User: The target is the carbohydrate kinase PfkB domain-containing protein from Oliverpabstia intestinalis.

Target sequence: MRLAAIGDNCVDFYEKQGWAYPGGNAVNVAAYGRQLGMDAAYLGWIGTDNFGDMMQEKLKEQDVETVRMQRKQGKTAITYIELLDGDRKFGEDFLNVLEGFQLSDGDLQYLAGFLNKALEGEPLKRCMEAGAKKAALTISHFGAW

Starting minibinder: HPRLRPPLQIIILTEPGAAEAVATIRAAGRRYVITFDVRFNERTGRYRGTLILYDEDGRPLLREVREASAEELIDSFVSLLRRVQNIR

Predicted structure:
Amino acid sequence: MRLAAIGDNCVDFYEKQGWAYPGGNAVNVAAYGRQLGMDAAYLGWIGTDNFGDMMQEKLKEQDVETVRMQRKQGKTAITYIELLDGDRKFGEDFLNVLEGFQLSDGDLQYLAGFLNKALEGEPLKRCMEAGAKKAALTISHFGAW
Amino acid sequence: HPRLRPPLQIIILTEPGAAEAVATIRAAGRRYVITFDVRFNERTGRYRGTLILYDEDGRPLLREVREASAEELIDSFVSLLRRVQNIR
Repeated sequence: MRLAAIGDNCVDFYEKQGWAYPGGNAVNVAAYGRQLGMDAAYLGWIGTDNFGDMMQEKLKEQDVETVRMQRKQGKTAITYIELLDGDRKFGEDFLNVLEGFQLSDGDLQYLAGFLNKALEGEPLKRCMEAGAKKAALTISHFGAW
Repeated sequence: HPRLRPPLQIIILTEPGAAEAVATIRAAGRRYVITFDVRFNERTGRYRGTLILYDEDGRPLLREVREASAEELIDSFVSLLRRVQNIR
């Protein structure tokens, strides 16, 4: 079973406690997919900051494929959270590097190669290799002329 | 209070086992959530692909169903992704 989640991530930051956890809807879908026994990849942008490092490290610990997590100059997206009587209350959201999020032609070709092997039921490693090969062939084709 | 709202969220499912993940996405009310659900038909050797684009309330804005080869479905999906991320 294969899952690719593309889109948002953010650090869920609990101000009073000083806690930082990975969050975001697309990232959570990738993590949930792993918990259900699916092979999962996440594609999105993180900053060049320590929160970006934390986000990538946490996804790797969950065995989510992160090859297409791209570093963009700036801060990782963040949501401030307050605990009120044990309930979460969401404060401000800052998109930061995600304000310009878009899939490149290379990203789209990677997805095409990845999916081709995923639909054949191939292991995640082979899906990743096919994605990388497809993206590289696109660049080589443009370079011919 | 506003929640983080990126311009594009895409969930690609190759089997039905991730329905819970799709429900989580819809509950978050994201406008550019796309699901791509693919089933192989062993009798015909073709794939049945279902593409759904959801609005902020988790309601389908667009639903396409197509039977094709794996390559044809993937090309159509990539083409749709390219178009959708340019919608404003």

All structures and binding changes here are computed predictions, not experimental observations.

Is Pro6→Glu in the binder a neutral change as far as binding goes?

Model: Yes, it is predicted to be neutral. This loop proline only grazes target Asp8 and Leu95, and glutamate finds no lasting partner, so there seems to be little to lose. The starting minibinder remains the parent sequence, on which the next design is built.

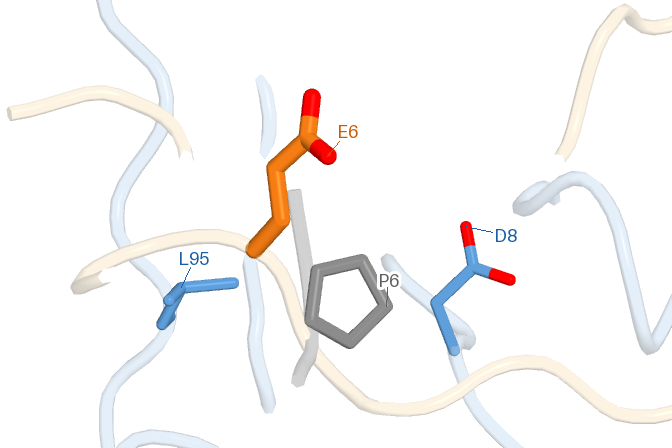
Pro6→Glu near target Asp8 and Leu95, with the old side chain in gray, the new one in orange and target residues in blue. Each close-up shows one of several predicted models, with close polar atoms joined by dashes; the discussion ignores those that don't recur across predictions.

User: What is the expected binding outcome of Leu8→Ile relative to the parent sequence?

Model: It is likely comparable, so leucine stays. In the binder's first strand, Leu8 rests against target Phe101, whereas isoleucine only brushes target Ile6. Binder Arg31 gains a salt bridge with target Asp8, which may offset the lost packing.

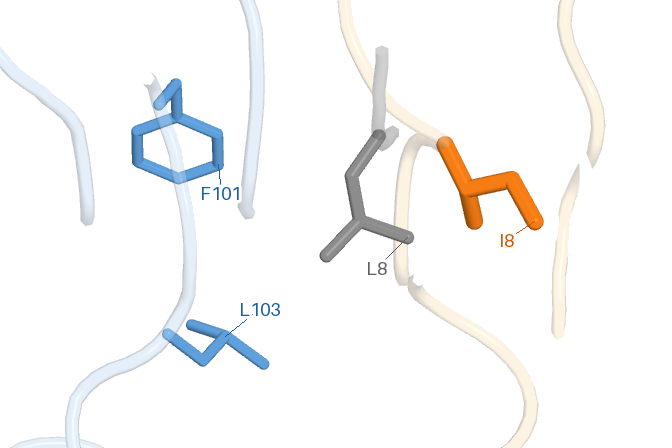
Leu8→Ile beside target Phe101 and Leu103.

User: Is Val78→Phe expected to increase the binder's affinity for the target?

Model: No, a decrease is expected, and valine stays. Val78 sits in the binder's helix against target Leu108. With phenylalanine, the complex cannot be modelled reliably, so the new contacts are unknown. The ring may be too bulky for a spot where helix meets helix.

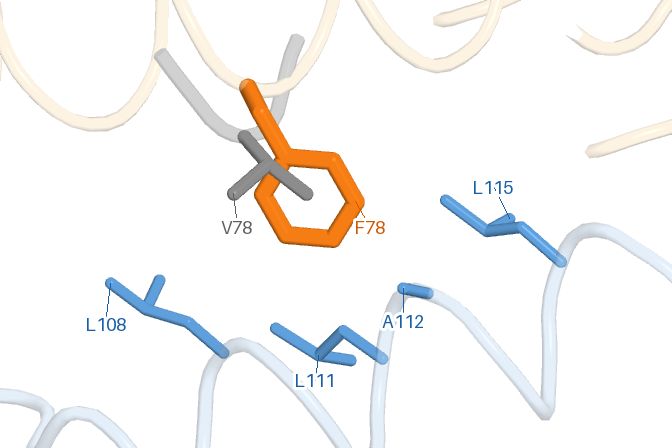
Val78→Phe with target Leu108, Leu111, Ala112 and Leu115.

User: Is Thr24→Ile neutral for binding?

Model: No, it is predicted to be beneficial, and this design becomes the parent sequence. In the binder's second strand, threonine lies against target Tyr32, while isoleucine reaches target Leu3, Leu36 and Met38. A fully nonpolar side chain plausibly suits that greasy cluster.

Other contacts shift too. Binder Ile12 gains packing with target Ile6, and binder Ala27 with target Tyr32, while binder Glu15, Ile25 and Val78 lose touch with target Met1, Val29 and Leu108, respectively.

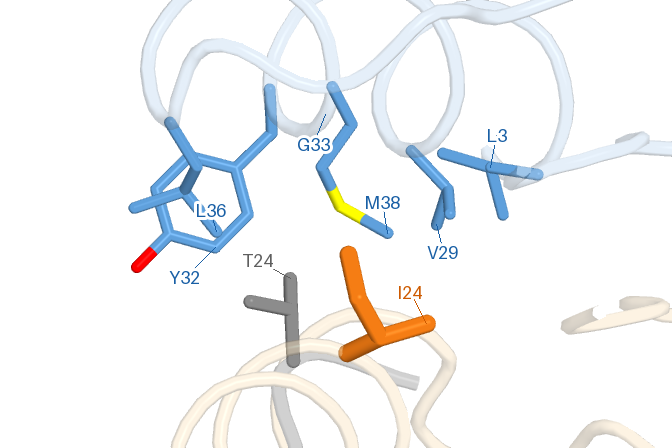
Thr24→Ile among target Leu3, Tyr32, Leu36 and Met38, with the old binder overlaid on the new pose.

User: How is Phe36→Leu expected to compare with the parent sequence?

Model: Binding is predicted to be impaired, so phenylalanine stays. From the binder's third strand, its ring meets Leu115 on a target helix, while leucine holds no consistent contact. Being hydrophobic is apparently not enough here without the ring's reach.

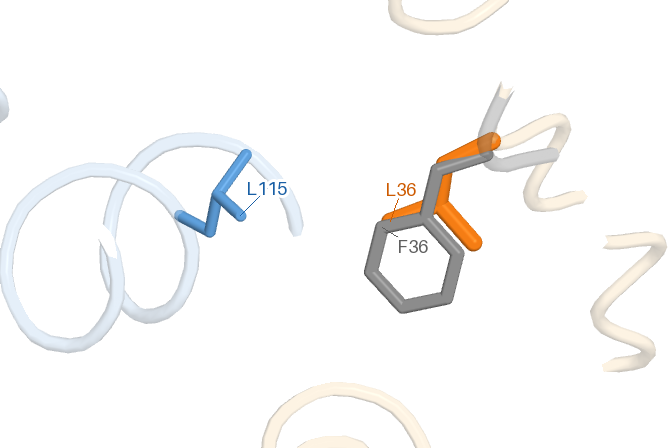
Phe36→Leu next to target Leu115.

User: Should Leu53→Asp raise the affinity?

Model: Yes, a large increase is expected, and the substitution is carried forward. Neither residue at this position in the binder's fourth strand keeps contact with the target. Elsewhere, binder Thr14 gains a hydrogen bond to target Arg2 and packing with target Ala118, and binder Glu15 gains a hydrogen bond to the backbone of target Met1. Binder Leu8, Ile12 and Ile24 lose their packing with target Phe101, Ile6 and Leu3, respectively.

The effect may come indirectly from how the binder sits, but the contacts do not explain its size.

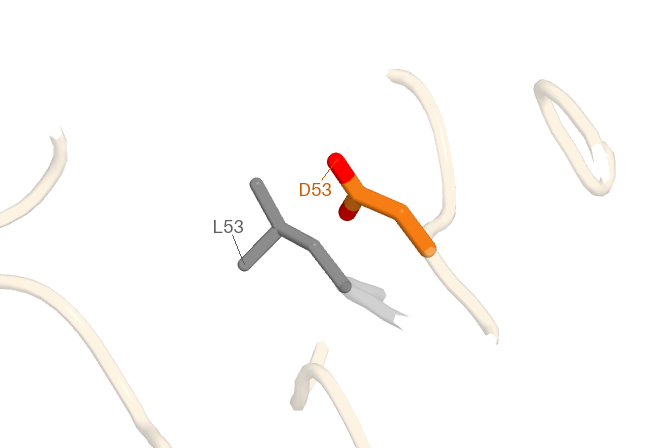
Leu53→Asp with the old binder overlaid on the new pose and no target residue near enough to draw.

User: Is Val22→Thr a neutral substitution?

Model: Yes, it is modelled as neutral and is not kept. Neither side chain engages the target from this spot in the binder's second strand. Binder Pro6 picks up target Phe101, while binder Arg3 loses a salt bridge to target Asp93 and binder Gln9 a hydrogen bond to target Asp8.

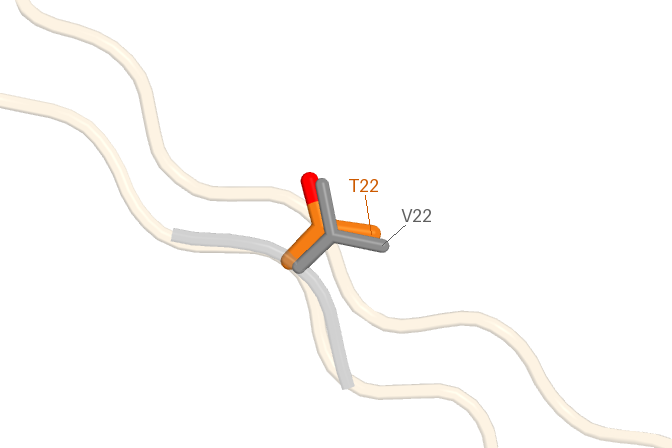
Val22→Thr, with no target residue close enough to show.

User: What is the binding prediction for Leu4→Phe against the parent sequence?

Model: The two are likely comparable, so leucine remains. Leu4, in a binder loop, leans on target Leu95, and the larger ring also covers target Asp93 and Phe94. The salt bridge from binder Arg3 to target Asp93 disappears, possibly cancelling any benefit.

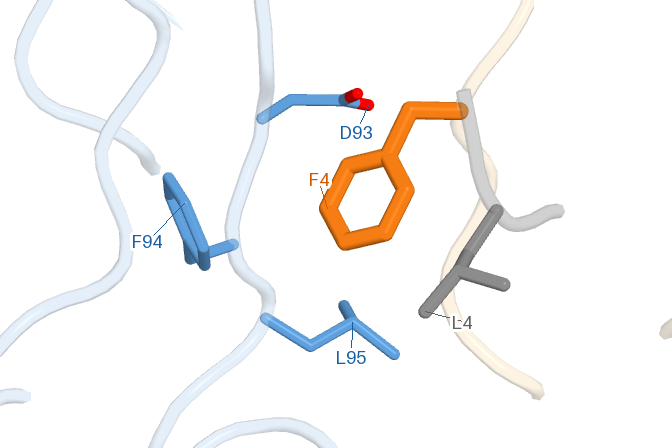
Leu4→Phe alongside target Asp93, Phe94 and Leu95.

User: Is Pro16→Glu expected to strengthen binding?

Model: Yes, an increase is expected, making this design the parent sequence. In this binder loop, proline contacts target Arg2, whereas glutamate lies against target Gly121. Next door, binder Gly17 forms a backbone-to-backbone hydrogen bond with target Leu119, perhaps because the loop can settle differently without proline's rigid ring.

Binder Leu8 regains target Phe101, and binder Ile12 meets target Leu111. In exchange, binder Arg3 and Ile11 lose packing with target Asp93 and Leu3, respectively, and binder Thr14 loses its added hydrogen bond to target Arg2.

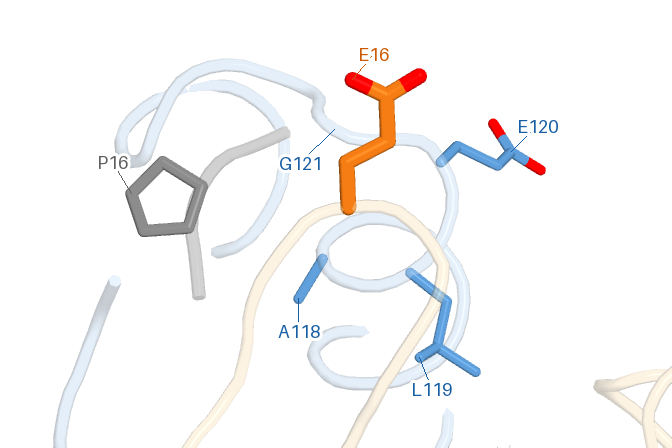
Pro16→Glu near target Ala118, Leu119, Glu120 and Gly121, with the old binder overlaid on the new pose.

User: As far as binding goes, is Ala18→Leu neutral?

Model: Yes, the prediction is neutral, and alanine stays. Both residues merely skim target Leu119 from the binder's second strand. Binder Ala19 comes to rest on that same leucine, without apparent benefit.

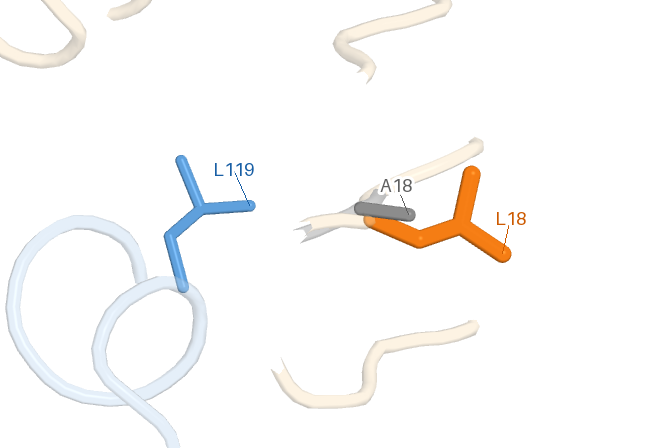
Ala18→Leu beside target Leu119.

User: How should Gln9→Arg bind relative to the parent sequence?

Model: It is predicted to bind comparably, so glutamine is retained. Gln9, in the binder's first strand, hydrogen-bonds to target Asp8. Arginine turns this into a salt bridge and also touches target Asn25. The cost of stripping water from the charges may balance their attraction.

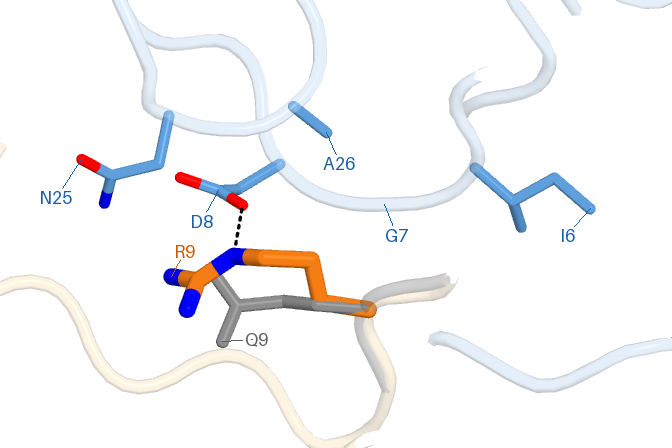
Gln9→Arg with target Asp8, Asn25 and their neighbours.

User: Is higher affinity expected from Ile11→Leu?

Model: No, no change is expected, and isoleucine stays. From the binder's first strand, Ile11 nestles against target Ala5 and Val29, while leucine meets target Leu3 instead. This looks like an even trade of hydrophobic partners.

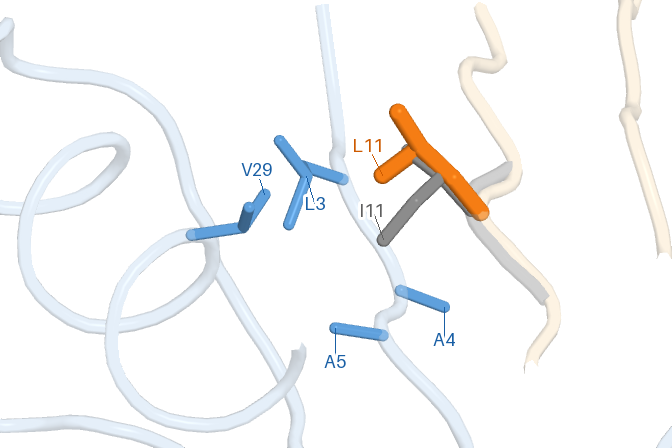
Ile11→Leu among target Leu3, Ala4, Ala5 and Val29.

User: Does Arg5→Asn leave binding unchanged?

Model: Yes, it is computed to be neutral and is not adopted. Either side chain in this binder loop makes only glancing contact with target Leu95, which suggests that arginine's length and charge contribute little.

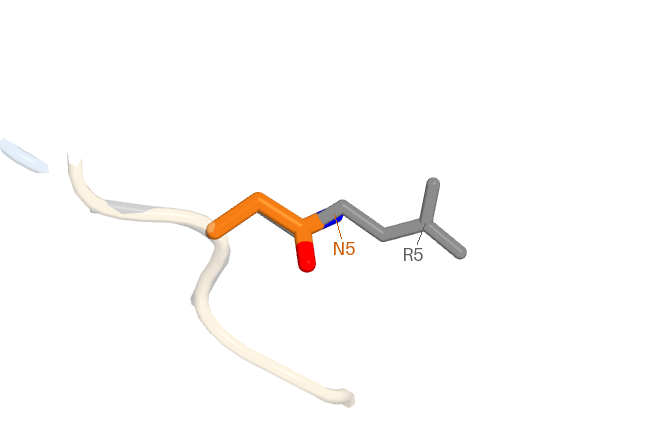
Arg5→Asn, with no target residue within drawing range.

User: What outcome is expected for Leu4→Phe on the present parent sequence, which carries Glu16?

Model: Predicted binding is again comparable, and leucine remains. In this background, the loop leucine already touches target Cys10, Asp93 and Leu95. Phenylalanine adds target Asp8, Ala77 and Leu98, and binder His1 reaches target Phe90. A broader footprint need not make a better design.

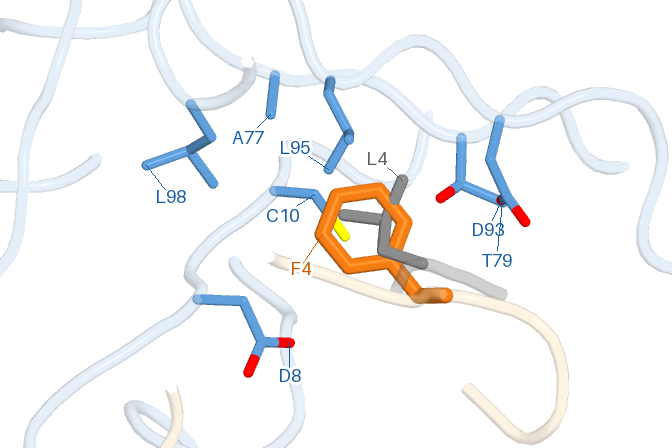
Leu4→Phe amid target Asp8, Cys10, Ala77, Asp93, Leu95 and Leu98.

User: Is Ile10→Tyr expected to increase affinity?

Model: No, a decrease is expected, so isoleucine stays. In the binder's first strand, both residues pack against target Ile6 and share a backbone hydrogen bond with it. Tyrosine also reaches target Leu103, while binder Gln85 loses its packing there. Binder Ile11 loses target Ala5, although binder Leu8 gains target Gln102. The large ring probably makes its contact at the expense of the surrounding fit.

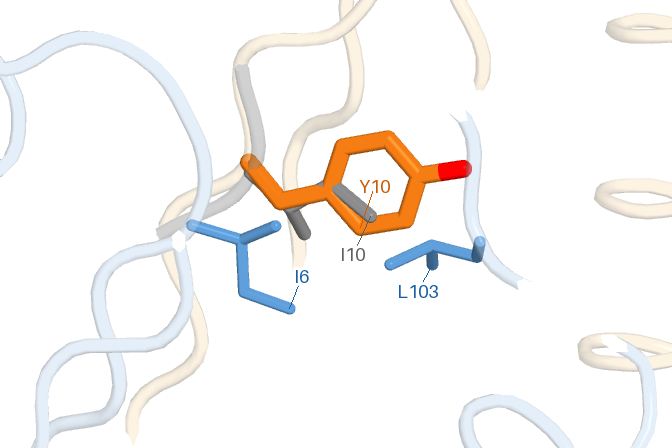
Ile10→Tyr with target Ile6 and Leu103.

User: Is Thr14→Asp a neutral change for binding?

Model: Yes, it is predicted to be neutral, and threonine is kept. In the binder's first strand, aspartate preserves the backbone hydrogen bond with target Arg2 and the packing with target Ala118. It adds a salt bridge to that arginine, but binder Ile74 loses target Leu119, which may even things out.

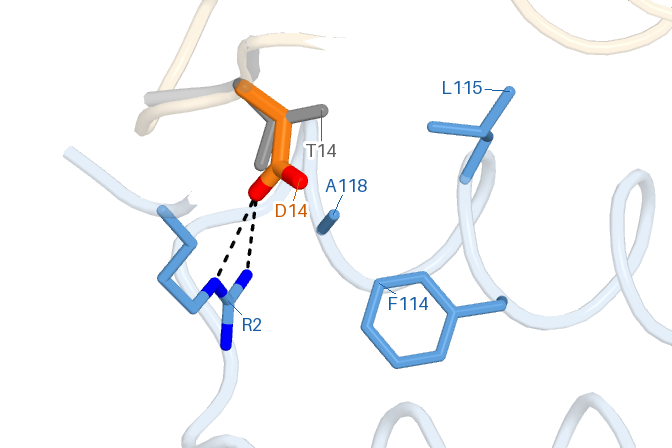
Thr14→Asp near target Arg2, Phe114, Leu115 and Ala118.

User: Where is Tyr47→His expected to stand relative to the parent sequence?

Model: It is likely comparable, so tyrosine stays. Tyr47, in the binder's fourth strand, rests on target Leu119, and histidine has no persistent contact. That packing appears dispensable, perhaps because other binder residues also meet this leucine.

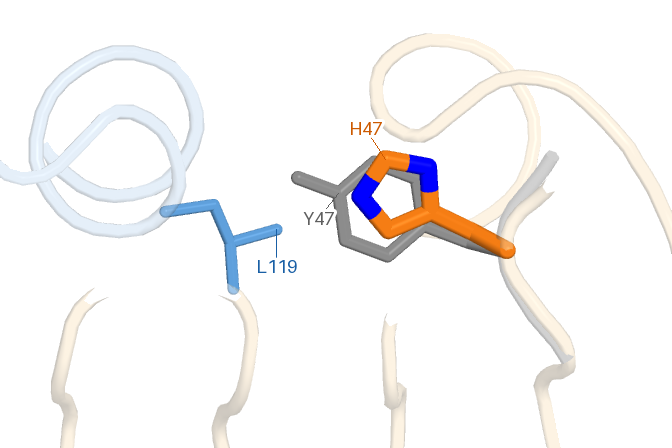
Tyr47→His next to target Leu119.

User: Should Glu16→Ile increase the binder's affinity?

Model: No, a decrease is expected, and glutamate stays. The loop residue switches from target Gly121 to target Met1, and the backbone hydrogen bond between binder Gly17 and target Leu119 is lost. Binder Ile12 and Glu15 also lose target Leu111 and Met1, respectively. Binder His1 gains contact with target Phe90, and binder Tyr47 hydrogen-bonds to the backbone of target Leu119, but these do not appear to compensate.

Both proline and β-branched isoleucine restrict the backbone, so they may disfavor a loop shape that glutamate allows. Glutamate's polarity could also matter.

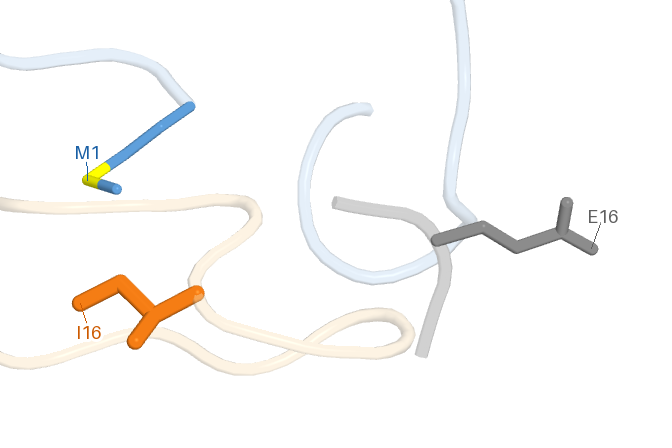
Glu16→Ile beside target Met1, with the old binder overlaid on the new pose.

User: Which design is best overall?

Model: It is the one carrying Thr24→Ile, Leu53→Asp and Pro16→Glu. It is predicted to bind far better than the starting minibinder, and its interface is modelled with confidence.

Final sequence: HPRLRPPLQIIILTEEGAAEAVAIIRAAGRRYVITFDVRFNERTGRYRGTLIDYDEDGRPLLREVREASAEELIDSFVSLLRRVQNIR

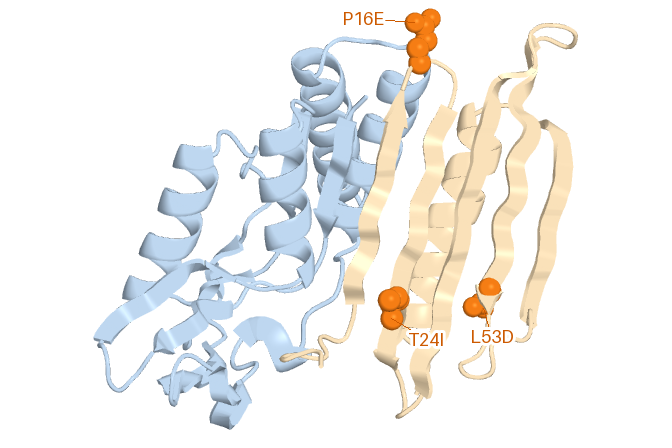
The whole final complex, with the target in pale blue, the binder in pale orange and side chains that differ from the start as orange spheres.

User: What does this target want from a binder?

Model: The predictions favor a strand that pairs with the target's first strand, with backbone hydrogen bonds from binder Ile10, Ile12 and Thr14 to target Ile6, Ala4 and Arg2, respectively. Aliphatic side chains at binder positions 10 to 13 supply the packing, and either glutamine or arginine at position 9 serves target Asp8.

They also favor a hydrophobic face against the target helix running through Leu108, Ala112, Leu115 and Leu119. Binder Val38, Ile74, Phe77, Val78 and Leu81 provide it. At its edge, binder Arg82 forms a salt bridge with target Asp105, and binder Gln85 hydrogen-bonds to the backbone of target Leu103.

Elsewhere in the binder, the preferences are glutamate at 16, where Gly17 can then bond to the target backbone, phenylalanine at 36, isoleucine at 24 and aspartate at 53. The last three are not among the final design's main contacts, and the large predicted gain from Asp53 remains unexplained.

The predictions argue against aromatic bulk at binder positions 10 and 78, shrinking Phe36 to leucine, and proline or isoleucine at 16. Extra salt bridges from positions 9 and 14, or a larger ring at 4, bring no expected advantage.